Biochemist: The target is an archaeal Roadblock/LAMTOR2 domain-containing protein: MSELSAIRIALDELRKTEHVLDAALVSRGGMFIMGGTPKEVHRETFAAMSAIIFGAAETTSSELREHLVKVRVELAEQIVFLIGVGPKHLIAIITDLEADEEMIVQKSKGLIPKVELML

The starting nanobody, numbered sequentially along its chain, is: QVQLVESGGGSVQAGGSLRLSCAASGSTSSLKTTAWFRQAPGKGREGVAVIGGSPYIFDAVKGRFTISQDNAKNTLYLQMNSLKPEDTAMYYCAASEFYVSLPLEGLPEIYDYWGQGTQVTVSS

This is the structural model for those sequences.
């Protein structure tokens, strides 16, 4: 119960971070859990495709014998970051091109203990 | 900032119907999920019905209540049919700026905005 509120607050803090447009918690199985997405995007499809991209990146990292830090999908005017938050979840963060990547990664890692306690 | 105001509560005999309304004002375009909760004396708030994409009615009132909204009037409705004494509670309108997947949509802590409540009393 209190862990769900902590996850919501942390997501809200991410969404209010400079250059961040939205953020969503997604299961690694591709289910949308909580958050927001761009207005013209079906959130279930976005969650499913984010999980597929992230899983492919994890497979690539495993083949290279490395640990995945983040996935960066750079678009013409936006970046989508995919960051693992525990063994069962990832966070998708949508930003403009000027976002502070290190700050986003650090704030996303703060979600790990909250997600592990509740989900 | 969003304000929510419930209306339509009252007393009714078992088997009767009521329609609750929740008027939303302020920056309502930011809202993604809206819901009705209820709280009986000595109990916690429980989810009754929610709209986060499509409507969902929780088990205790499934088949008896329906939820709808009128986006032009920024108003959320709860149609309550076949009322039972156990439906006696304070009914609250709630809203969140997040989409949330079931069953989490039934948890009060995901909602940012709350109305003052409207009392529904069902006599046997």
């Amino acid at each position: 119960m209190s862990e769900l509120s902590a996850i919501r607050i942390a997501l809200d803090e991410l969404r209010k971070t400079e250059h961040v447009l939205d953020a969503a918690l997604v299961s690694r199985g591709g289910m949308f859990i909580m958050g927001g997405t761009p207005k013209e995007v079906h959130r279930e499809t976005f969650a499913a495709m984010s999980a597929i991209i992230f899983g492919a990146a994890e497979t690539t990292s495993s083949e290279l014998r490395e640990h995945l830090v983040k996935v960066r999908v750079e678009l013409a005017e936006q970046i989508v970051f995919l960051i693992g938050v525990g063994p069962k979840h990832l966070i998708a963060i949508i930003t403009d091109l000027e976002a502070d990547e290190e700050m986003i990664v650090q704030k996303s890692k703060g979600l790990i203990p909250k997600v592990e306690l509740m989900l | 900032q969003v304000q929510l105001v419930e209306s339509g509560g009252g007393s009714v005999q078992a088997g009767g119907s009521l329609r609750l309304s929740c008027a939303a004002s302020g920056s309502t375009s930011s809202l993604k999920t809206t819901a009705w909760f209820r709280q009986a004396p000595g109990k916690g708030r429980e989810g009754v019905a929610v709209i986060g994409g499509s409507p969902y009615i929780f088990d205790a009132v499934k088949g008896r209540f329906t939820i709808s909204q009128d986006n032009a009037k920024n108003t959320l409705y709860l149609q309550m049919n076949s009322l039972k004494p156990e439906d006696t509670a304070m009914y609250y309108c709630a809203a969140s700026e997040f989409y949330v997947s079931l069953p989490l949509e039934g948890l009060p802590e995901i909602y940012d905005y709350w109305g003052q409540g409207t009392q529904v009393t069902v006599s046997s």

Structural biologist: Every structure and binding outcome here is a computer prediction, not a measurement.

Biochemist: Is the Tyr99Ile + Ser101Lys mutant, altered in CDR3, a weaker or stronger partner for the target?

Structural biologist: Weaker, the prediction says. Originally, Tyr99 rests against the target's Phe32 and Arg43 and hydrogen-bonds to Gly35, backbone to backbone, while Ser101 bonds to the main chain of Phe32 and Ile33. The mutant cannot be placed reliably, so its contacts are unknown. The starting design remains the incumbent.

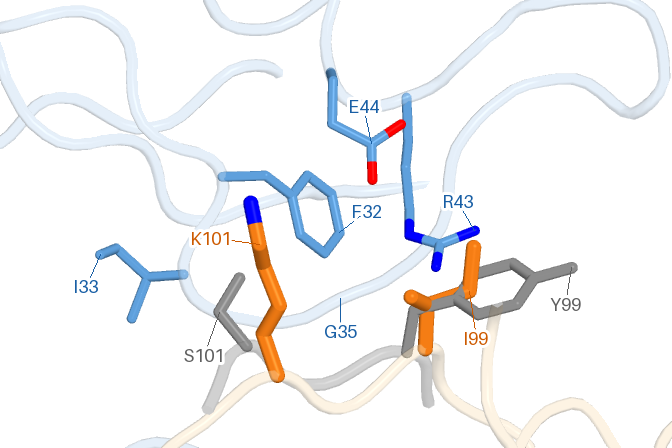
Tyr99Ile + Ser101Lys laid onto the earlier pose near Phe32, Ile33, Gly35 and Arg43, with old side chains gray, new ones orange and target residues blue. The close-ups each come from a single predicted structure, whose polar contacts are dashed; the text goes by what most predictions agree on, which may be fewer bonds.

Biochemist: If Lys32Arg + Val100Phe were adopted, would it be worth keeping?

Structural biologist: Yes, predicted binding improves greatly, and this becomes the incumbent. In CDR3, Val100 only grazes the target's Phe32, Ile33 and Met34, whereas Phe100 packs against Met34, plausibly filling out a hydrophobic contact. In CDR1, Lys32 has no stable partner; Arg32 reaches the target's Lys39, despite their like charges. The binder's Glu97 also gains a salt bridge to Arg15. Neither substitution can take sole credit.

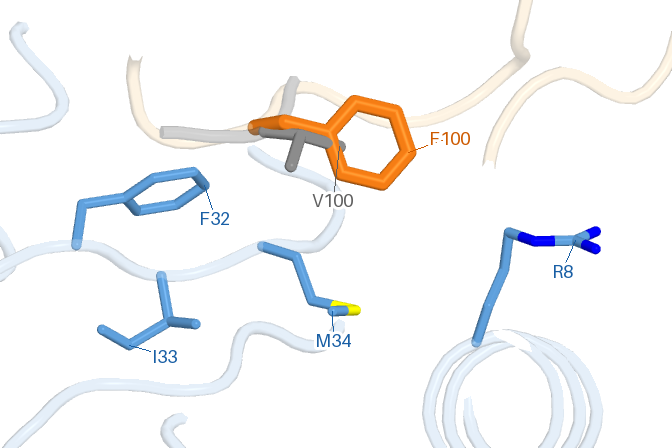
Val100Phe beside the target's Arg8, Phe32, Ile33 and Met34.

Biochemist: Will Glu109Asp let the binder engage the target more strongly?

Structural biologist: No, about as strongly in the model. The shorter CDR3 acid preserves a backbone hydrogen bond with the target's Ser5 and adds a bond to Ser2, to no evident benefit. Glu109 stays.

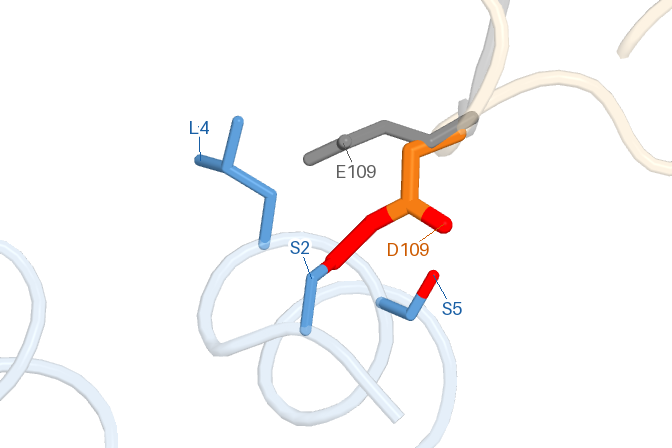
Glu109Asp with the target's Ser2, Leu4 and Ser5.

Biochemist: Does Asp112Glu make a weaker or stronger partner?

Structural biologist: Stronger, by the prediction, so it joins the incumbent. Both acids at this CDR3 position form a salt bridge with Arg8 on a target helix. Glutamate's extra methylene may let the charges meet more comfortably. Nearby, the binder's Glu109 trades its bond with Ser5 for contact with Ser2.

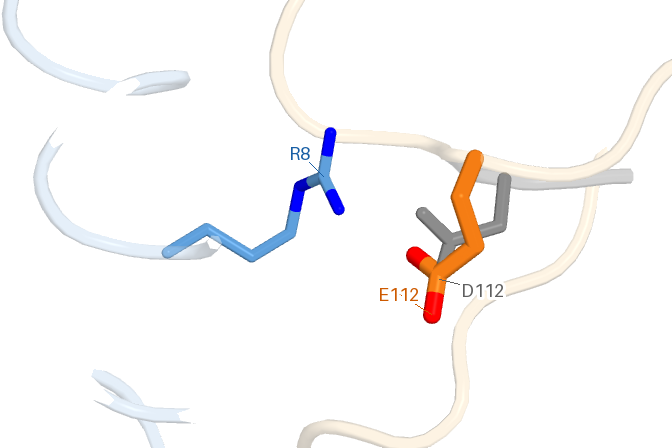
Asp112Glu next to the target's Arg8.

Biochemist: Would Gly53Asn + Ser96Ala be worth keeping?

Structural biologist: No, computed binding declines, and the incumbent stands. Asn53 in CDR2 leans on the target's Arg43, which Gly53 hardly reaches, but neighbouring Gly52 loses its backbone hydrogen bond to that arginine. In CDR3, Ala96 gives up serine's faint contact with Arg8. Losing glycine's flexibility could be the cost, though the pair leaves that unresolved.

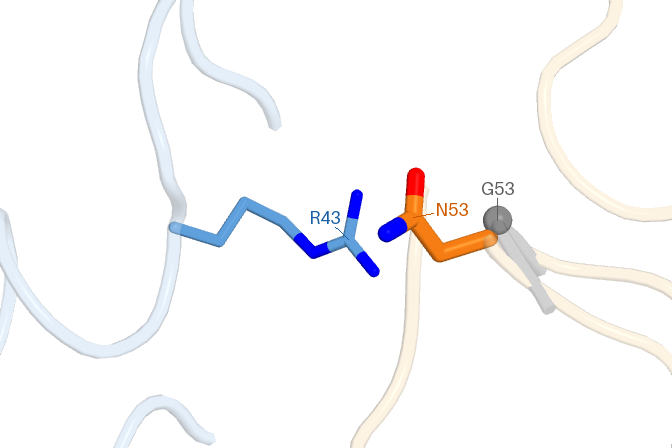
Gly53Asn beside the target's Arg43.

Biochemist: Will Phe98Arg give a firmer hold on the target?

Structural biologist: No, a much weaker one is predicted, so Phe98 stays. This CDR3 ring nestles among the target's Arg8, Leu11, Asp12, Arg15 and Gly35. With arginine, no dependable binding arrangement emerges. Presumably the site favors a flat, uncharged ring against leucine and the arginines' hydrocarbon stems, and resists another positive charge.

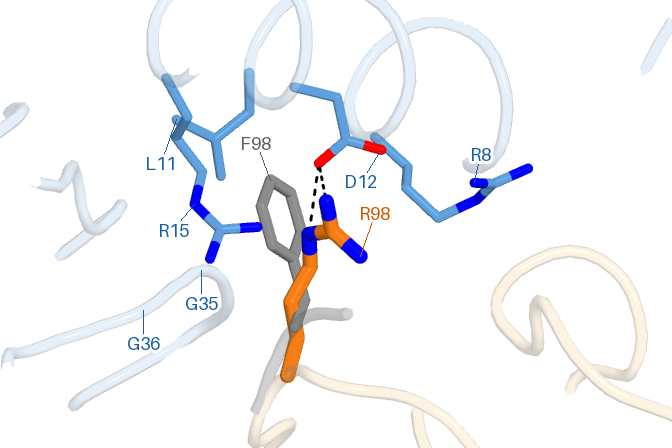
Phe98Arg among the target's Arg8, Leu11, Asp12, Arg15 and Gly35.

Biochemist: Is Tyr99Glu + Leu104His a weaker or stronger partner?

Structural biologist: Far weaker, it appears from the model, and neither is retained. Glu99 keeps tyrosine's contacts with the target's Phe32, Gly35 and Arg43, even adding a salt bridge to Arg43. Further along CDR3, His104 still meets Leu4 but loses leucine's contact with Ile33, and the binder's Gly52 lets go of Arg43. The new charge pair probably cannot repay the lost hydrophobic surface.

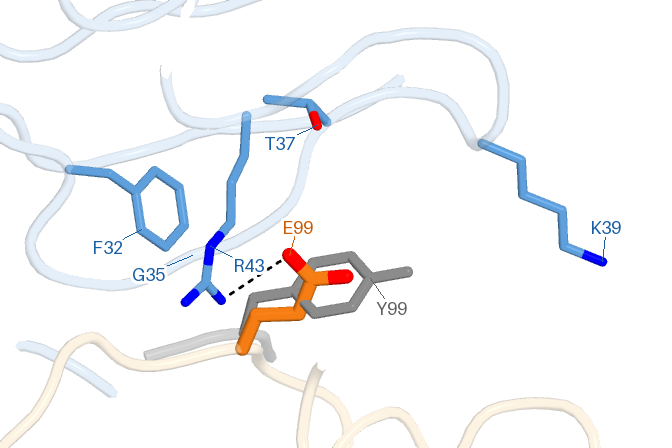
Tyr99Glu with the target's Phe32, Gly35 and Arg43.

Biochemist: If Phe100Tyr were adopted, would binding benefit?

Structural biologist: No, it is expected to decline. In the incumbent, Phe100 lies against both Met34 and Arg8 of the target; tyrosine keeps only Met34. The added hydroxyl may shift the ring or be costly to bury. Phenylalanine stays.

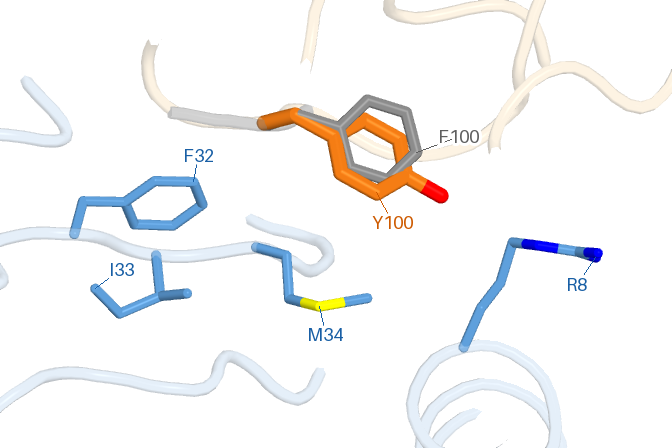
Phe100Tyr near the target's Arg8, Phe32, Ile33 and Met34.

Biochemist: Will Arg32Ala + Glu97Ile let the binder engage more strongly?

Structural biologist: No, less strongly in the prediction, so both are dropped. The incumbent's Arg32 now pairs with the target's Asp22, and its CDR3 Glu97 with Arg15. Ala32 makes no lasting contact, while Ile97 touches Asp12 and bonds to Arg15 only through the backbone. The lost salt bridges seem to outweigh relief from the like charges nearby, the target's Lys39 and Asp12.

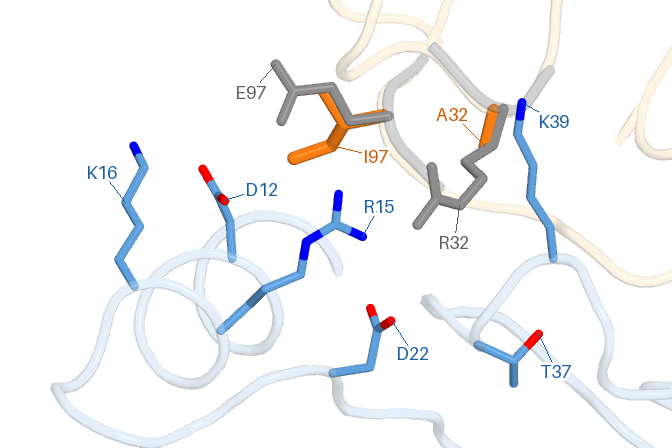
Arg32Ala + Glu97Ile with the target's Asp12, Arg15, Asp22 and Lys39.

Biochemist: Is the Gly52Gln + Leu107Val mutant weaker or stronger?

Structural biologist: Stronger, as modelled, and it becomes the incumbent. Locally, little explains it: Gln52 in CDR2 keeps glycine's backbone bond to the target's Arg43, and Val107 in CDR3 brushes Leu4 as lightly as leucine does. Elsewhere, the binder's Phe98 and Ile110 gain contact with Met34, and Ser101 regains a bond to the target's Phe32 backbone, though other packing is lost. CDR3 may be settling differently.

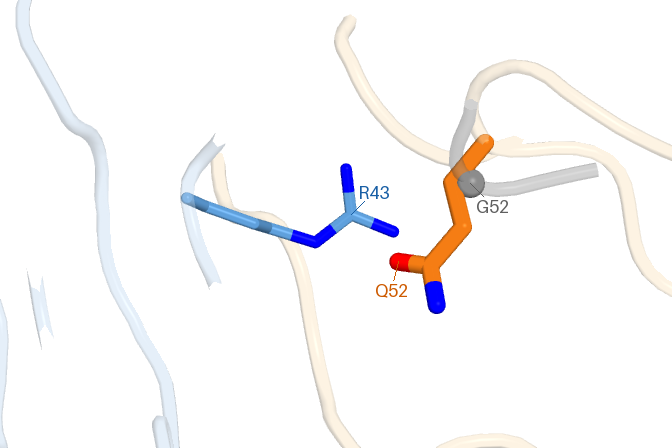
Gly52Gln beside the target's Arg43.

Biochemist: Would Glu109Asp be worth keeping in this new background?

Structural biologist: Not especially; predicted binding barely changes. Glu109 skims the target's Ser5 and Arg8, while Asp109 rests on Ser2. The acid's length seems unimportant here, and the incumbent keeps glutamate.

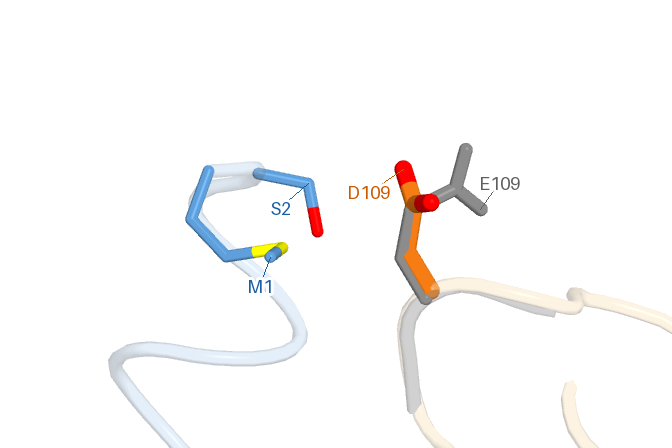
Glu109Asp near the target's Met1 and Ser2.

Biochemist: Will Ser101Arg + Leu104Thr tighten the interaction?

Structural biologist: No, it is predicted to loosen greatly, leaving the incumbent in place. Arg101 spreads across the target's Met31, Phe32 and Ile33 and retains the backbone bond with Ile33, but sacrifices serine's bond to Phe32. Thr104 keeps Leu4 and loses Ile33. The binder's Phe98 and Ile110 also leave Met34, and its Arg32 leaves Asp22. Bulk at 101, a smaller polar residue at 104, or both may unseat the loop.

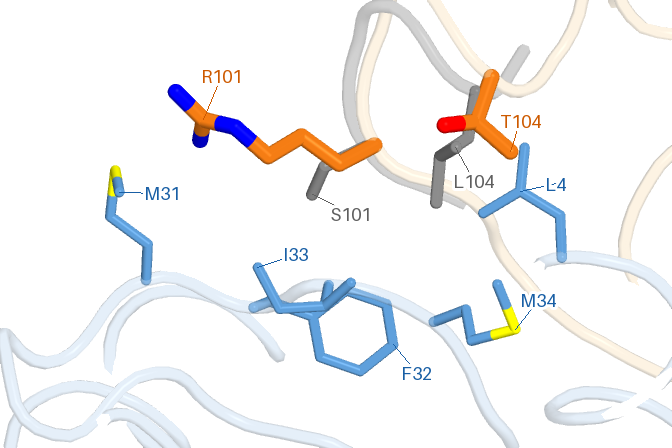
Ser101Arg + Leu104Thr with the target's Leu4, Met31, Phe32, Ile33 and Met34.

Biochemist: Does Tyr111Gln make a weaker or stronger partner?

Structural biologist: Much weaker, according to the model, so Tyr111 stays. It has only a glancing contact with the target's Arg8, and glutamine has no consistent one, which hardly explains such a drop. But the binder's Phe98 and Ile110 both lose Met34, suggesting that the tyrosine supports the shape of CDR3.

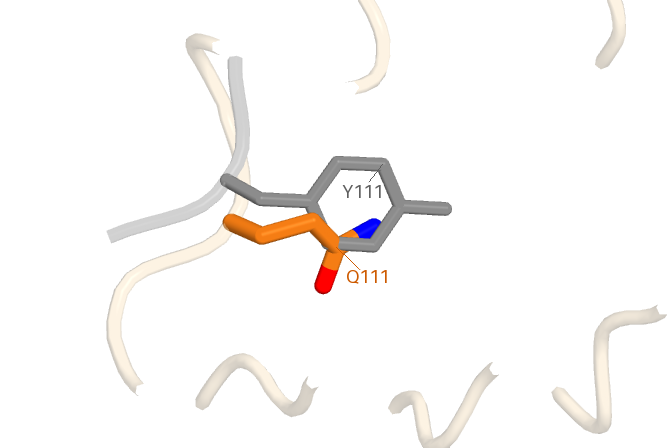
Tyr111Gln, with no target residue close enough to draw.

Biochemist: If Phe98His + Tyr99Asp were adopted, would it be worth keeping?

Structural biologist: No, modelled binding declines, and the incumbent holds. His98 occupies much the same site and hydrogen-bonds to the target's Arg15, but loses Met34. Asp99 preserves tyrosine's contacts and adds a salt bridge with Arg43, while the binder's Glu97 loses its bridge to Arg15. Again, new polar bonds seem poor compensation for large aromatic surfaces.

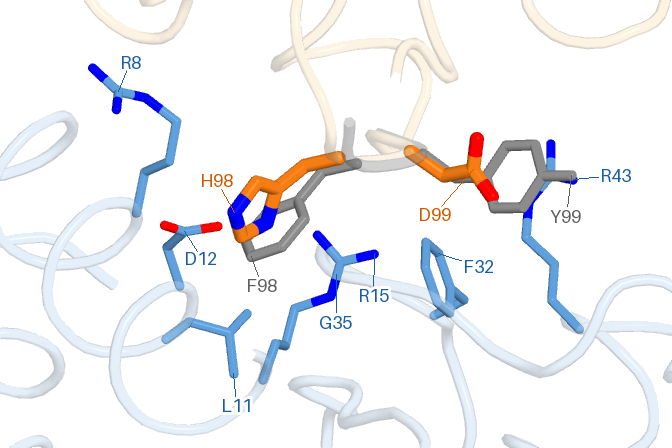
Phe98His + Tyr99Asp with the target's Arg8, Leu11, Arg15, Phe32 and Arg43.

Biochemist: Will Glu105Gln let the binder engage the target more strongly?

Structural biologist: Yes, more strongly in the prediction, and it is kept. Neither residue at this CDR3 position touches the target consistently, so the effect looks indirect. Removing the charge may let the loop adjust: the binder's Leu104 gains contact with Met34, and Ser101 packs against Ile33 while releasing its bond to the target's Phe32.

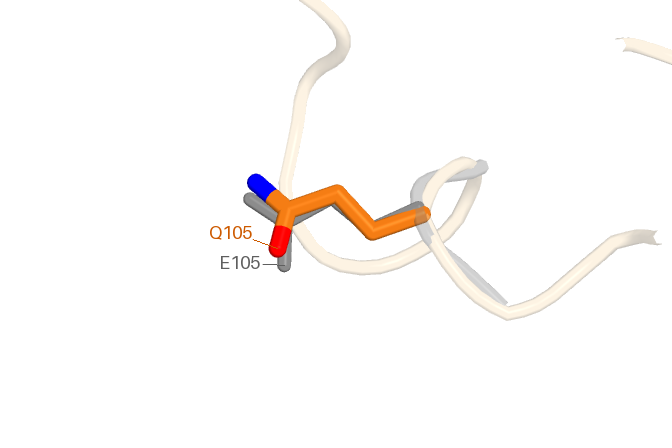
Glu105Gln, with no target residue near enough to show.

Biochemist: Which design comes out best overall?

Structural biologist: That one, carrying Lys32Arg + Gly52Gln + Val100Phe + Glu105Gln + Leu107Val + Asp112Glu. It has a confidently modelled interface and is predicted to bind far better than the start: QVQLVESGGGSVQAGGSLRLSCAASGSTSSLRTTAWFRQAPGKGREGVAVIQGSPYIFDAVKGRFTISQDNAKNTLYLQMNSLKPEDTAMYYCAASEFYFSLPLQGVPEIYEYWGQGTQVTVSS

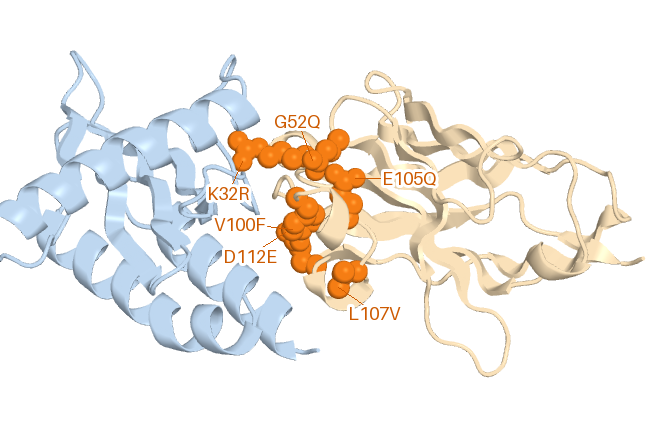
The whole final complex, with the target pale blue, the binder pale orange and side chains that differ from the start as orange spheres.

Biochemist: What does this target want from a binder?

Structural biologist: The predictions favor a hydrophobic CDR3 covering the target's Leu4, Leu11 and loop from Phe32 to Gly35. In the binder, that means Phe98 between Arg8 and Arg15, Phe100 on Met34, and Leu104 and Ile110 over Leu4 and Met34. Tyr99 and a small Ser101 supply backbone hydrogen bonds, and Tyr111 probably braces the loop.

Around that core, they favor complementary charges: the binder's Arg32 with Asp22, Glu97 with Arg15 and Lys16, and Glu112, in preference to aspartate, with Arg8. Neutral glutamine does better than glutamate at 105, while either acid serves at 109.

They disfavor arginine at 98, tyrosine at 100 and glutamine at 111. Mutants with acids at 99, long basic residues at 101 or polar residues at 104 also fare poorly, though always with a second substitution present. Above all, the predictions argue against giving up hydrophobic packing for an extra salt bridge or hydrogen bond.